The starting design is an antibody Fv, with a heavy chain (HC) and a light chain (LC), set against L-rhamnose mutarotase from Bacteroidota. Every structure and binding verdict here comes from computation, not experiment.

Target sequence: MKRFCLTLDLKNDPELIKTYEHYHSRQAIWPEVIEGIKACGIYSMDIYRADTRLAMILEAQDDFELDAGFAKMSELPRQKEWAALMNRFQQKPPFAKPGEHWVPMQQIFELYGE

Starting design: VH: QVQLQETGGGLVQPGGSMKISCVTSGFTFEDHFMSWVRQSPGKGLEWVAEIEDLSQGYTTYYAPSVKGRFTVSRDDSQNMVYLQMNNLRAEDTGIYYCAQIDYYSFTLEYWGQGTTVTVSS VL: DIVLTQTPLTLPVSPGQRATISCRASQSVSLFELSFLNWYQQKPGQPPKLLVHAASKLQSGVPARFSGSGSGTDFTLTIHPVEPEDFATYYCQQNLYIPYTFGGGTKLEIK

Here is the predicted structure of the unmutated complex.
Amino acid sequence: MKRFCLTLDLKNDPELIKTYEHYHSRQAIWPEVIEGIKACGIYSMDIYRADTRLAMILEAQDDFELDAGFAKMSELPRQKEWAALMNRFQQKPPFAKPGEHWVPMQQIFELYGE
Amino acid sequence: QVQLQETGGGLVQPGGSMKISCVTSGFTFEDHFMSWVRQSPGKGLEWVAEIEDLSQGYTTYYAPSVKGRFTVSRDDSQNMVYLQMNNLRAEDTGIYYCAQIDYYSFTLEYWGQGTTVTVSS
Amino acid sequence: DIVLTQTPLTLPVSPGQRATISCRASQSVSLFELSFLNWYQQKPGQPPKLLVHAASKLQSGVPARFSGSGSGTDFTLTIHPVEPEDFATYYCQQNLYIPYTFGGGTKLEIK
């Protein structure tokens, strides 16, 4: 099992932020989004927000790779439509490199690591 | 002074192919999504295609009427966006505009003057 | 696909009068307090020009005589008073769900 942490920002507008959170609620999330995540070997995905900063923690199968996995997901039903909708609310962090959107975060501490 | 200029339109036979281009200046092209919109007397304005920037992997979207036949692409080093149109039909006749998508509102803020594509025998 | 129906198709008015243009969407284009309904003006031989975004927010440089309102499925563009330069065709557009769609247009004509 692999664990990844990624970060992204939201546009700084209270109504956009509220709407983003609504679309991630149980009643508003598209079933195809859930199905796409599972089909790519992702076992869990949690998204947290502080102000305009998001943190995503995902756990996936041992052979999962970020770029290849998300590319595979993007070809599944309705994923492009979901991405287009999410673009209304999301923005890349100021430290994102060219071509980055969700930016992978470096793990700096692990309690039970060796 | 944002500028967009379409080129490459003309007359083409049904079933034929054509590639039109849009050169841009006056904004940071690589940070913007771009769109193609066409207009005809019979159908009015119709959104045709969209291409996102590099941060979104250059993802493309198409109207149902052109999906599978048209391909949008871009060259950030040349500030160019393209539309490859295959298997053209009479109903594809119209003026083709390229437009810059505003980052915040996703509206079509700046438009080119258009290039005319005529599909006729 | 979201169909936008504009009424009237042609609106004859005299300068100085009020013009009201309606756009009805086949399904809601609003999320909470946000509306994804925009208005464009087009004059002959020119590309469309954005006037209003988010139903009611005027673009920079657009005169205050233009106003947009509405939510959900029903939206209006109002011009009061109509000036000679306002005779043009007006289009609504939704940009919430792909495929994005335009209304059929309303031609504002001199009476």
């Amino acid at each position: 099992m692999k664990r990844f942490c990624l970060t992204l920002d939201l546009k700084n507008d209270p109504e956009l932020i509220k709407t983003y959170e609504h679309y991630h609620s149980r009643q508003a999330i598209w079933p195809e989004v859930i199905e796409g995540i599972k089909a790519c070997g992702i076992y869990s995905m949690d998204i947290y927000r502080a102000d305009t900063r998001l943190a995503m923690i995902l756990e996936a199968q041992d052979d999962f790779e970020l770029d290849a996995g998300f590319a595979k997901m993007s070809e599944l039903p309705r994923q492009k439509e979901w991405a287009a909708l999410m673009n209304r609310f999301q923005q890349k962090p100021p430290f994102a490199k060219p071509g980055e959107h969700w930016v992978p975060m470096q793990q700096i501490f692990e309690l039970y690591g060796e | 002074q944002v500028q967009l200029q379409e080129t490459g339109g003309g007359l083409v036979q049904p079933g034929g192919s054509m590639k039109i281009s849009c050169v841009t200046s006056g904004f940071t092209f690589e940070d913007h999504f771009m769109s193609w919109v066409r207009q005809s007397p019979g159908k009015g304005l119709e959104w045709v295609a969209e291409i996102e920037d590099l941060s979104q992997g250059y993802t493309t979207y198409y109207a149902p009427s052109v999906k599978g036949r048209f391909t949008v692409s871009r060259d950030d080093s040349q500030n160019m966006v393209y539309l490859q149109m295959n298997n053209l039909r009479a109903e594809d006749t119209g003026i083709y505009y390229c437009a810059q998508i505003d980052y915040y509102s996703f509206t079509l803020e700046y438009w080119g003057q258009g290039t005319t594509v005529t599909v006729s025998s | 696909d979201i169909v936008l129906t504009q009424t009237p198709l042609t609106l004859p008015v005299s300068p100085g009068q009020r013009a009201t243009i309606s756009c009805r969407a086949s399904q809601s284009v609003s999320l909470f307090e946000l509306s994804f309904l925009n208005w464009y003006q087009q004059k002959p031989g020119q590309p469309p020009k954005l006037l209003v975004h988010a139903a009611s927010k005027l673009q920079s440089g657009v005169p205050a005589r233009f106003s947009g309102s509405g939510s959900g499925t029903d939206f209006t563009l109002t011009i009061h008073p109509v000036e000679p330069e306002d005779f043009a065709t007006y289009y609504c557009q939704q940009n919430l769900y792909i495929p994005y769609t335009f209304g059929g247009g309303t031609k504002l004509e001199i009476k």

Numbering runs sequentially along each chain, not by an antibody scheme. Binder residues are marked HC or LC, and unmarked residues belong to the target.

The binder rests mainly on two helical stretches. CDR-L1 covers the first, from Glu15 to Tyr23. On the second, HC Glu52 and HC Gln56 hydrogen-bond to Asn87, while LC Tyr100 and the backbone of LC Asn95 hydrogen-bond to Arg88. CDR-H3 reaches the loop residue Lys11, and CDR-H2 touches Gly99 and His101. Each trial is compared with the working design, the best one so far.

Q: Rank HC Thr59→Ile plus HC Tyr104→Phe against the starting design: which is predicted to bind more strongly?

A: The variant appears stronger, and both substitutions are carried forward. HC Ile59, in CDR-H2, lies against Lys80 as threonine did. HC Phe104, in CDR-H3, keeps its contacts with Lys11 and Leu16 and adds a backbone hydrogen bond to Lys11. Less polar side chains may suit leucine and the hydrocarbon stems of the lysines, though neither substitution can be credited alone.

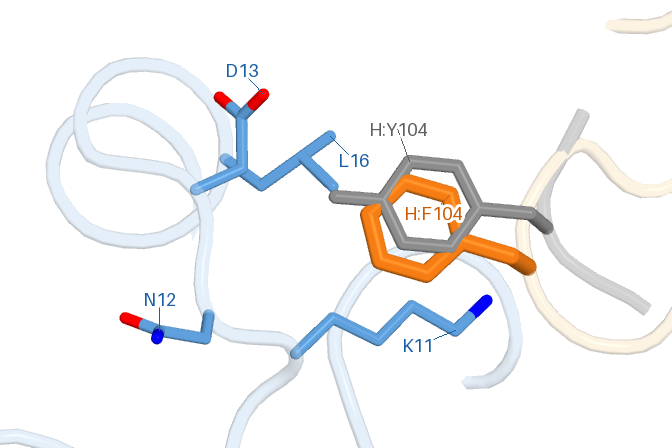
HC Tyr104→Phe near Lys11, Asp13 and Leu16, with the old side chain gray, the new one orange and target residues blue. Only one of the repeated predictions is pictured each time, with dashes for its possible hydrogen bonds; a bond that most other predictions lack is treated as absent in the text.

Q: Do LC Leu31→Arg and LC Ile98→Asp make a better or a worse binder?

A: A far worse one, by prediction, so both are dropped. LC Leu31 in CDR-L1 rests on Thr19 and Tyr23, and LC Ile98 in CDR-L3 on Ala84. The variant has no reliable pose, so its contacts are unknown. Placing charges against these uncharged surfaces is a plausible cause.

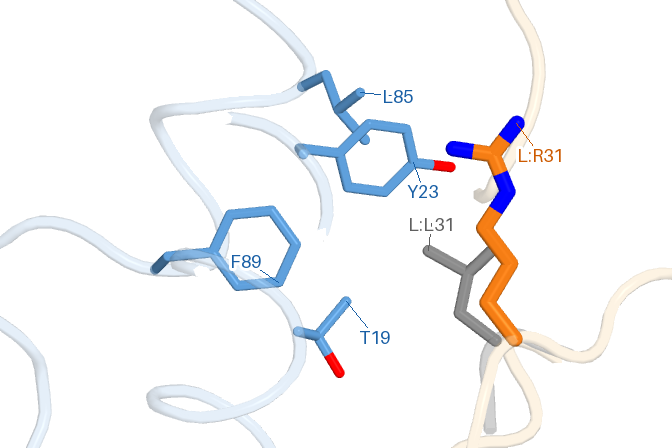
LC Leu31→Arg, overlaid on the earlier pose, near Thr19 and Tyr23.

Q: Would adopting HC Phe104→Leu and LC Asn95→Leu improve our hit?

A: No, a large setback is predicted, and neither is kept. In the working design, HC Phe104 touches Lys11 and Leu16 and bonds to Lys11 through its backbone, while LC Asn95 in CDR-L3 makes a backbone bond to Arg88. The variant cannot be placed confidently. Leucine retains those backbone atoms, so altered packing or loop shape may be responsible.

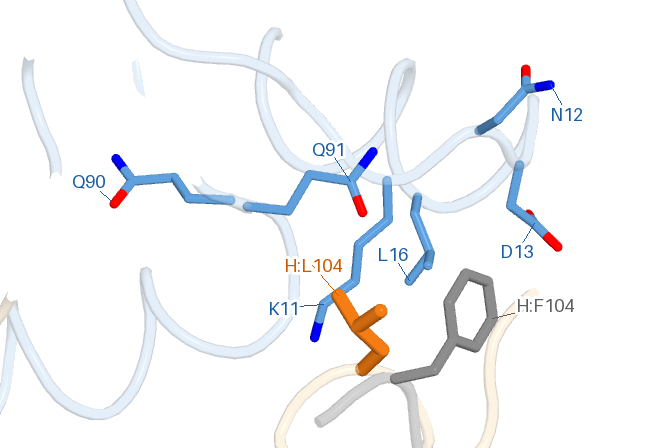
HC Phe104→Leu, overlaid on the earlier pose, near Lys11, Leu16 and Gln91.

Q: Which ranks higher, HC Leu54→Phe or the working design?

A: Neither; their predicted binding looks equivalent, and leucine stays. This CDR-H2 position touches Gly99. The ring extends the contact to Pro98, and HC Tyr103 gains a hydrogen bond to Gln91, but the additions bring no clear benefit.

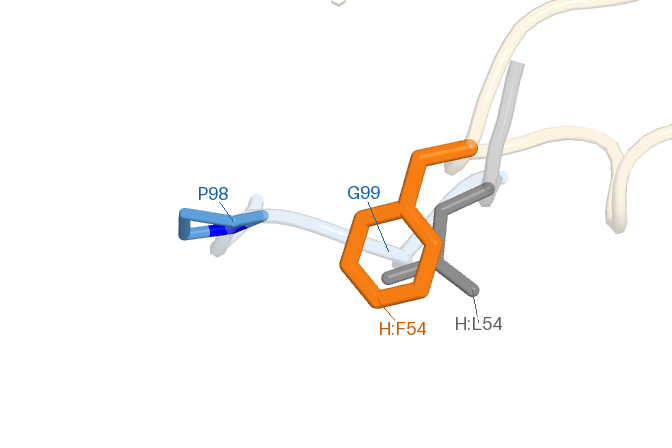
HC Leu54→Phe beside Pro98 and Gly99.

Q: Is the binder better or worse with LC Leu31→Ala?

A: Neither; it stays comparable in the prediction, and alanine is not adopted. The short side chain still reaches Tyr23 but loses Thr19, while LC Phe36 gains contact with Phe89. The loss and gain may offset each other.

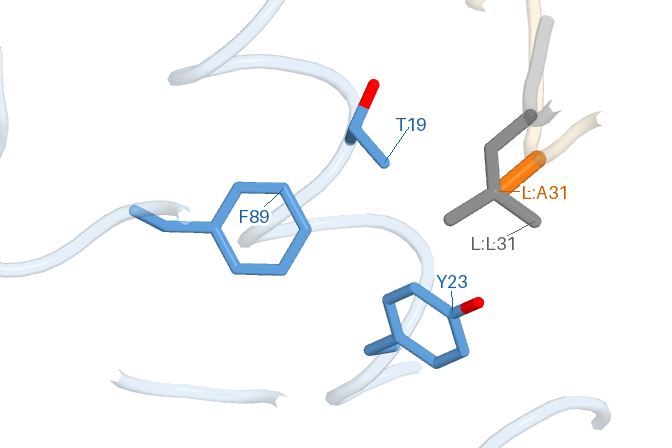
LC Leu31→Ala with Thr19, Tyr23 and Phe89.

Q: Would HC Phe33→Tyr together with LC Glu33→Val be an improvement?

A: No, the predicted change is lateral, so the working design stands. HC Tyr33, in CDR-H1, hydrogen-bonds to Asn87 where phenylalanine only lay against it. LC Val33, in CDR-L1, touches Glu15 without glutamate's like charge. LC Lys57 also forms a salt bridge with Glu15, HC Phe104 reaches Asp13, and LC Leu34 reaches Phe89.

However, HC Glu52 loses its bond to Asn87, HC Gln56 stops packing against His101, and HC Ile59 leaves Lys80. Gains on one side of the interface seem to be paid for on the other.

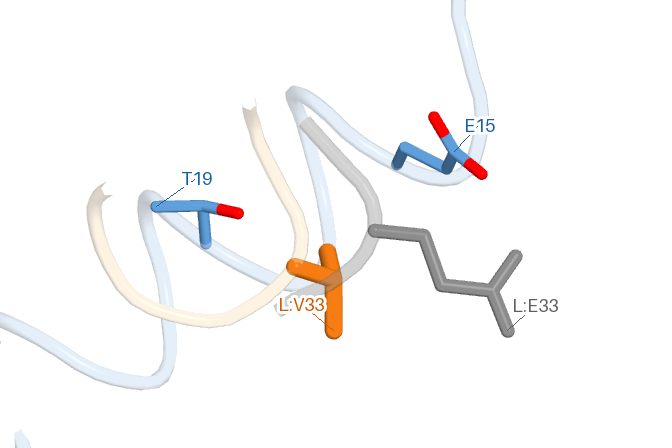
LC Glu33→Val beside Glu15 and Thr19.

Q: How does LC Leu31→Val rank against the working design?

A: The variant is predicted to bind more strongly and becomes the working design. Valine keeps both of leucine's partners, Thr19 and Tyr23, and LC Phe36 gains Phe89, as it did with alanine. Valine may be small enough to let the loop settle closer, yet large enough to hold Thr19.

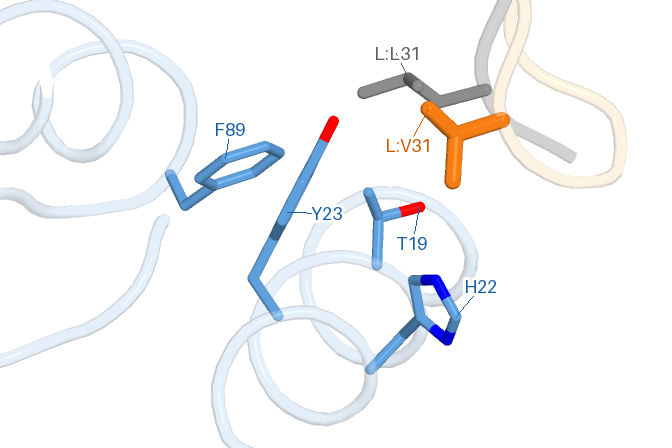
LC Leu31→Val among Thr19, His22, Tyr23 and Phe89.

Q: Does HC Leu54→Tyr give a better or a worse binder?

A: Neither; computed binding is comparable, and leucine remains. Tyrosine trades Gly99 for Pro98. HC Ser55 picks up Lys92 and LC Tyr97 picks up Trp30, but HC Tyr61 loses its hydrogen bond to the Lys80 backbone. Again, a ring here rearranges contacts without an evident advantage.

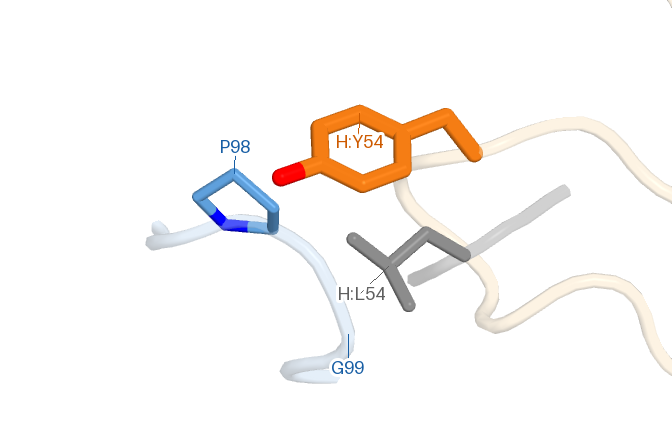
HC Leu54→Tyr beside Pro98 and Gly99.

Q: Would switching to LC Val31→Trp and LC Tyr100→Asp improve the hit?

A: No, the prediction is a severe setback, and both are discarded. LC Val31 sits against Thr19 and Tyr23, while LC Tyr100 in CDR-L3 both lies against Arg88 and hydrogen-bonds to it. No trustworthy pose emerges for the variant. Tryptophan may crowd the helix, and aspartate, despite its complementary charge, may be too short to replace tyrosine.

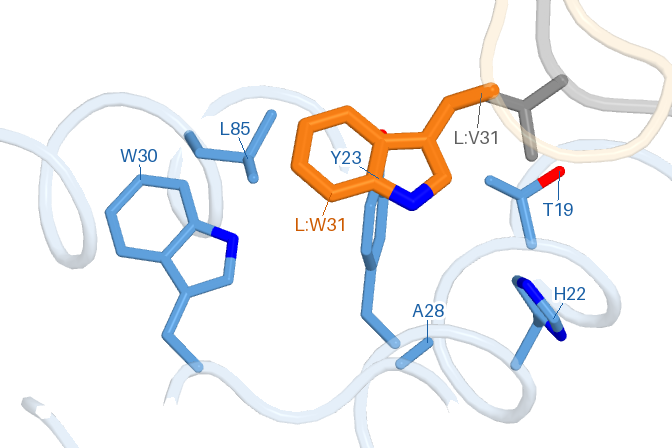
LC Val31→Trp with Thr19, His22, Tyr23 and Trp30.

Q: Rank HC Gln56→Asn plus LC Val31→Gln against the working design: which comes first?

A: The working design is predicted to bind more strongly and is retained. HC Gln56, in CDR-H2, bonds to both Asn87 and His101 and packs against the histidine. The shorter asparagine keeps only the His101 bond. LC Gln31 preserves valine's contacts and adds a hydrogen bond to Tyr23. Lost reach at HC 56 could explain the decline, although a polar residue at LC 31 may contribute.

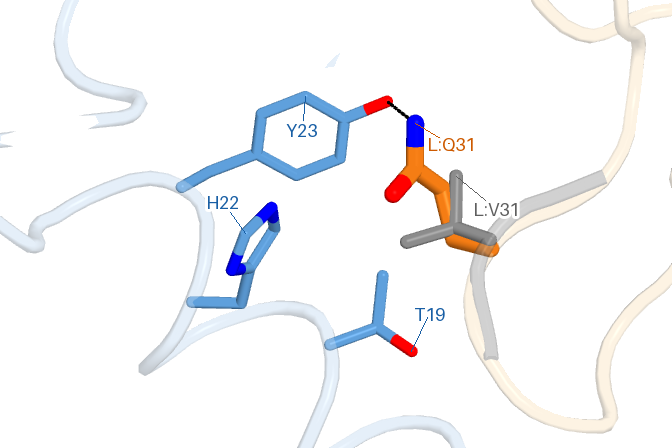
LC Val31→Gln near Thr19, His22 and Tyr23.

Q: Do HC Gly57→Ser and LC Phe32→Leu leave the binder better or worse?

A: Better, by prediction, and both join the working design. HC 57, in CDR-H2, has no stable target contact as either residue. LC Leu32, in CDR-L1, keeps Lys18 and His22 but gives up Thr19, which LC Leu34 now touches. The smaller side chain may help CDR-L1 fit the helix, or serine may steady its own loop; the contacts do not settle this.

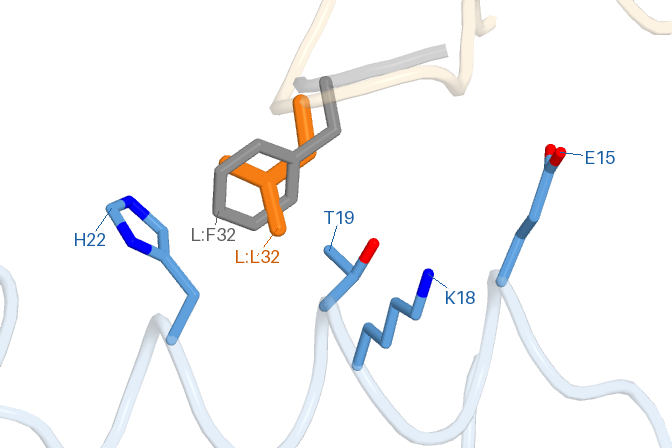
LC Phe32→Leu with Lys18, Thr19 and His22.

Q: Would taking up LC Ile98→Pro and LC Tyr100→Phe be an improvement?

A: No, predicted binding falls sharply, and neither is kept. Proline still touches Ala84, and phenylalanine still lies against Arg88, but the hydrogen bond to Arg88 goes with the hydroxyl. LC Tyr97 also loses its bond to Tyr23 and HC Phe106 leaves Asn87, while HC Ser55 gains His101. The missing hydroxyl and a proline-induced change in CDR-L3 shape are both possible causes.

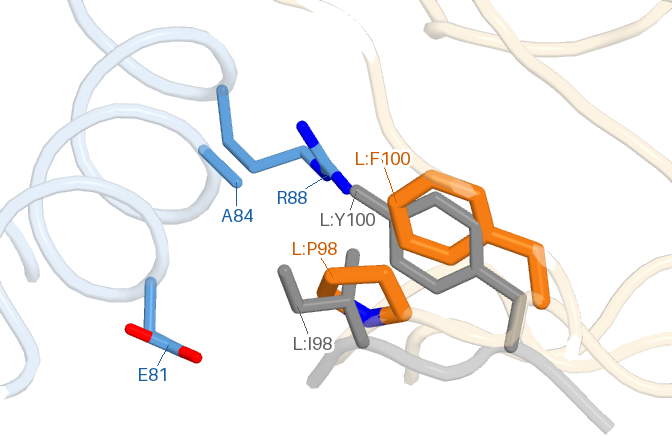
LC Tyr100→Phe and LC Ile98→Pro near Glu81, Ala84 and Arg88.

Q: Which ranks higher, the working design or the variant with HC Phe33→Leu and LC Phe36→Asn?

A: The working design, by a wide predicted margin, so both rings stay. HC Leu33 only grazes Asn87. LC Asn36, in CDR-L1, hydrogen-bonds to Arg88 but gives up the ring's packing against Arg88 and Phe89, and LC Leu34 loses Glu15 and Thr19. HC Tyr103 gains bonds to the backbones of Gln90 and Gln91. New hydrogen bonds apparently fail to repay the lost packing.

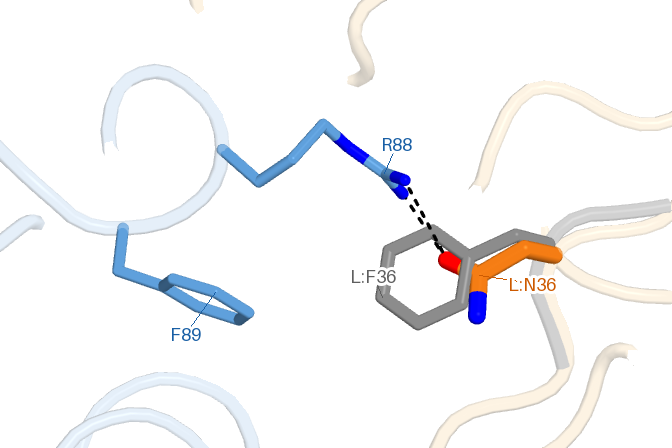
LC Phe36→Asn beside Arg88 and Phe89.

Q: Is HC Leu54→Ile a change for the better or the worse?

A: Neither; predicted binding stays comparable, and leucine is retained. Isoleucine touches Gly99 just as leucine does, and HC Tyr103 gains a bond to the Gln90 backbone. This position seems indifferent among the aliphatic and aromatic residues tried.

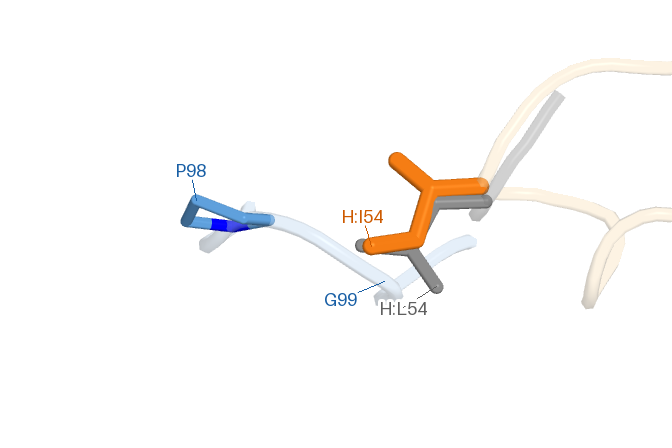
HC Leu54→Ile beside Pro98 and Gly99.

Q: Would moving to HC Phe33→Trp and LC Leu34→Phe improve the hit?

A: No, a setback is predicted, and both are dropped. HC Trp33 still contacts Asn87, while LC Phe34, in CDR-L1, keeps Glu15 and Leu16 but loses Thr19. LC Lys57 gains a salt bridge with Asp13, but HC Gln56 and HC Phe106 both lose Asn87, and HC Phe104 loses Leu16. The added bulk may push neighbours away from their partners.

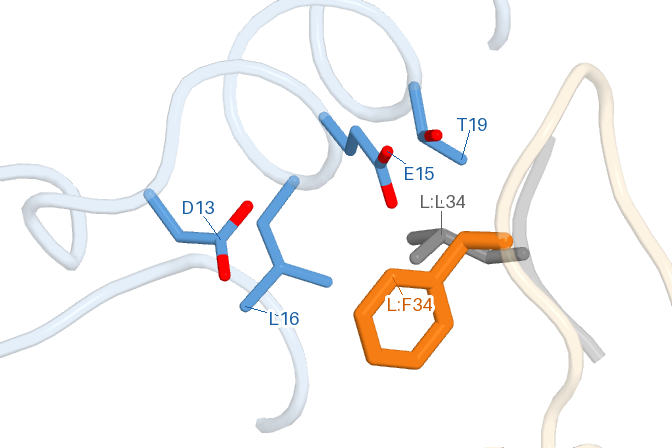
LC Leu34→Phe among Asp13, Glu15, Leu16 and Thr19.

The best design overall carries HC Gly57→Ser, HC Thr59→Ile, HC Tyr104→Phe, LC Leu31→Val and LC Phe32→Leu. It has a confidently modelled interface and is predicted to bind far better than the starting design.

Final design: VH: QVQLQETGGGLVQPGGSMKISCVTSGFTFEDHFMSWVRQSPGKGLEWVAEIEDLSQSYITYYAPSVKGRFTVSRDDSQNMVYLQMNNLRAEDTGIYYCAQIDYFSFTLEYWGQGTTVTVSS VL: DIVLTQTPLTLPVSPGQRATISCRASQSVSVLELSFLNWYQQKPGQPPKLLVHAASKLQSGVPARFSGSGSGTDFTLTIHPVEPEDFATYYCQQNLYIPYTFGGGTKLEIK

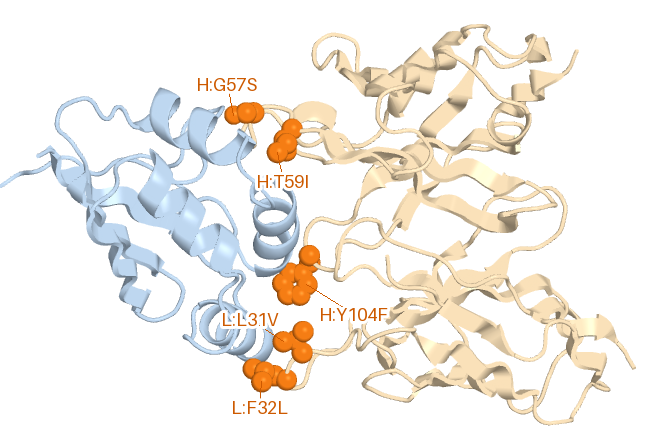
The whole final complex, with the target pale blue, the binder pale orange and side chains that differ from the start as orange spheres.

What does this target want? The predictions favor a binder that surrounds Asn87 and Arg88 with both rings and hydrogen bonds. HC Phe33, HC Phe106 and LC Phe36 supply packing, HC Glu52 and the long amide of HC Gln56 bond to Asn87, and LC Tyr100 offers Arg88 both a ring and a hydroxyl.

Along the Glu15 to Tyr23 helix, they favor modest aliphatic side chains: valine at LC 31, the only gain isolated to one substitution, and leucine at LC 32 and LC 34. Nonpolar residues also appear to suit HC 59 against Lys80, LC 98 against Ala84, and HC 104, where phenylalanine meets Lys11 and Leu16. HC 54 tolerates several large side chains without rewarding any.

The changes to avoid are inferred from paired substitutions, so each is provisional: charges at LC 31 or LC 98, extra bulk at LC 31, LC 34 or HC 33, proline in CDR-L3, a shorter residue at HC 56, and removal of the rings at HC 104 or around Asn87 and Arg88. Above all, the predictions disfavor giving up established packing for a new polar contact.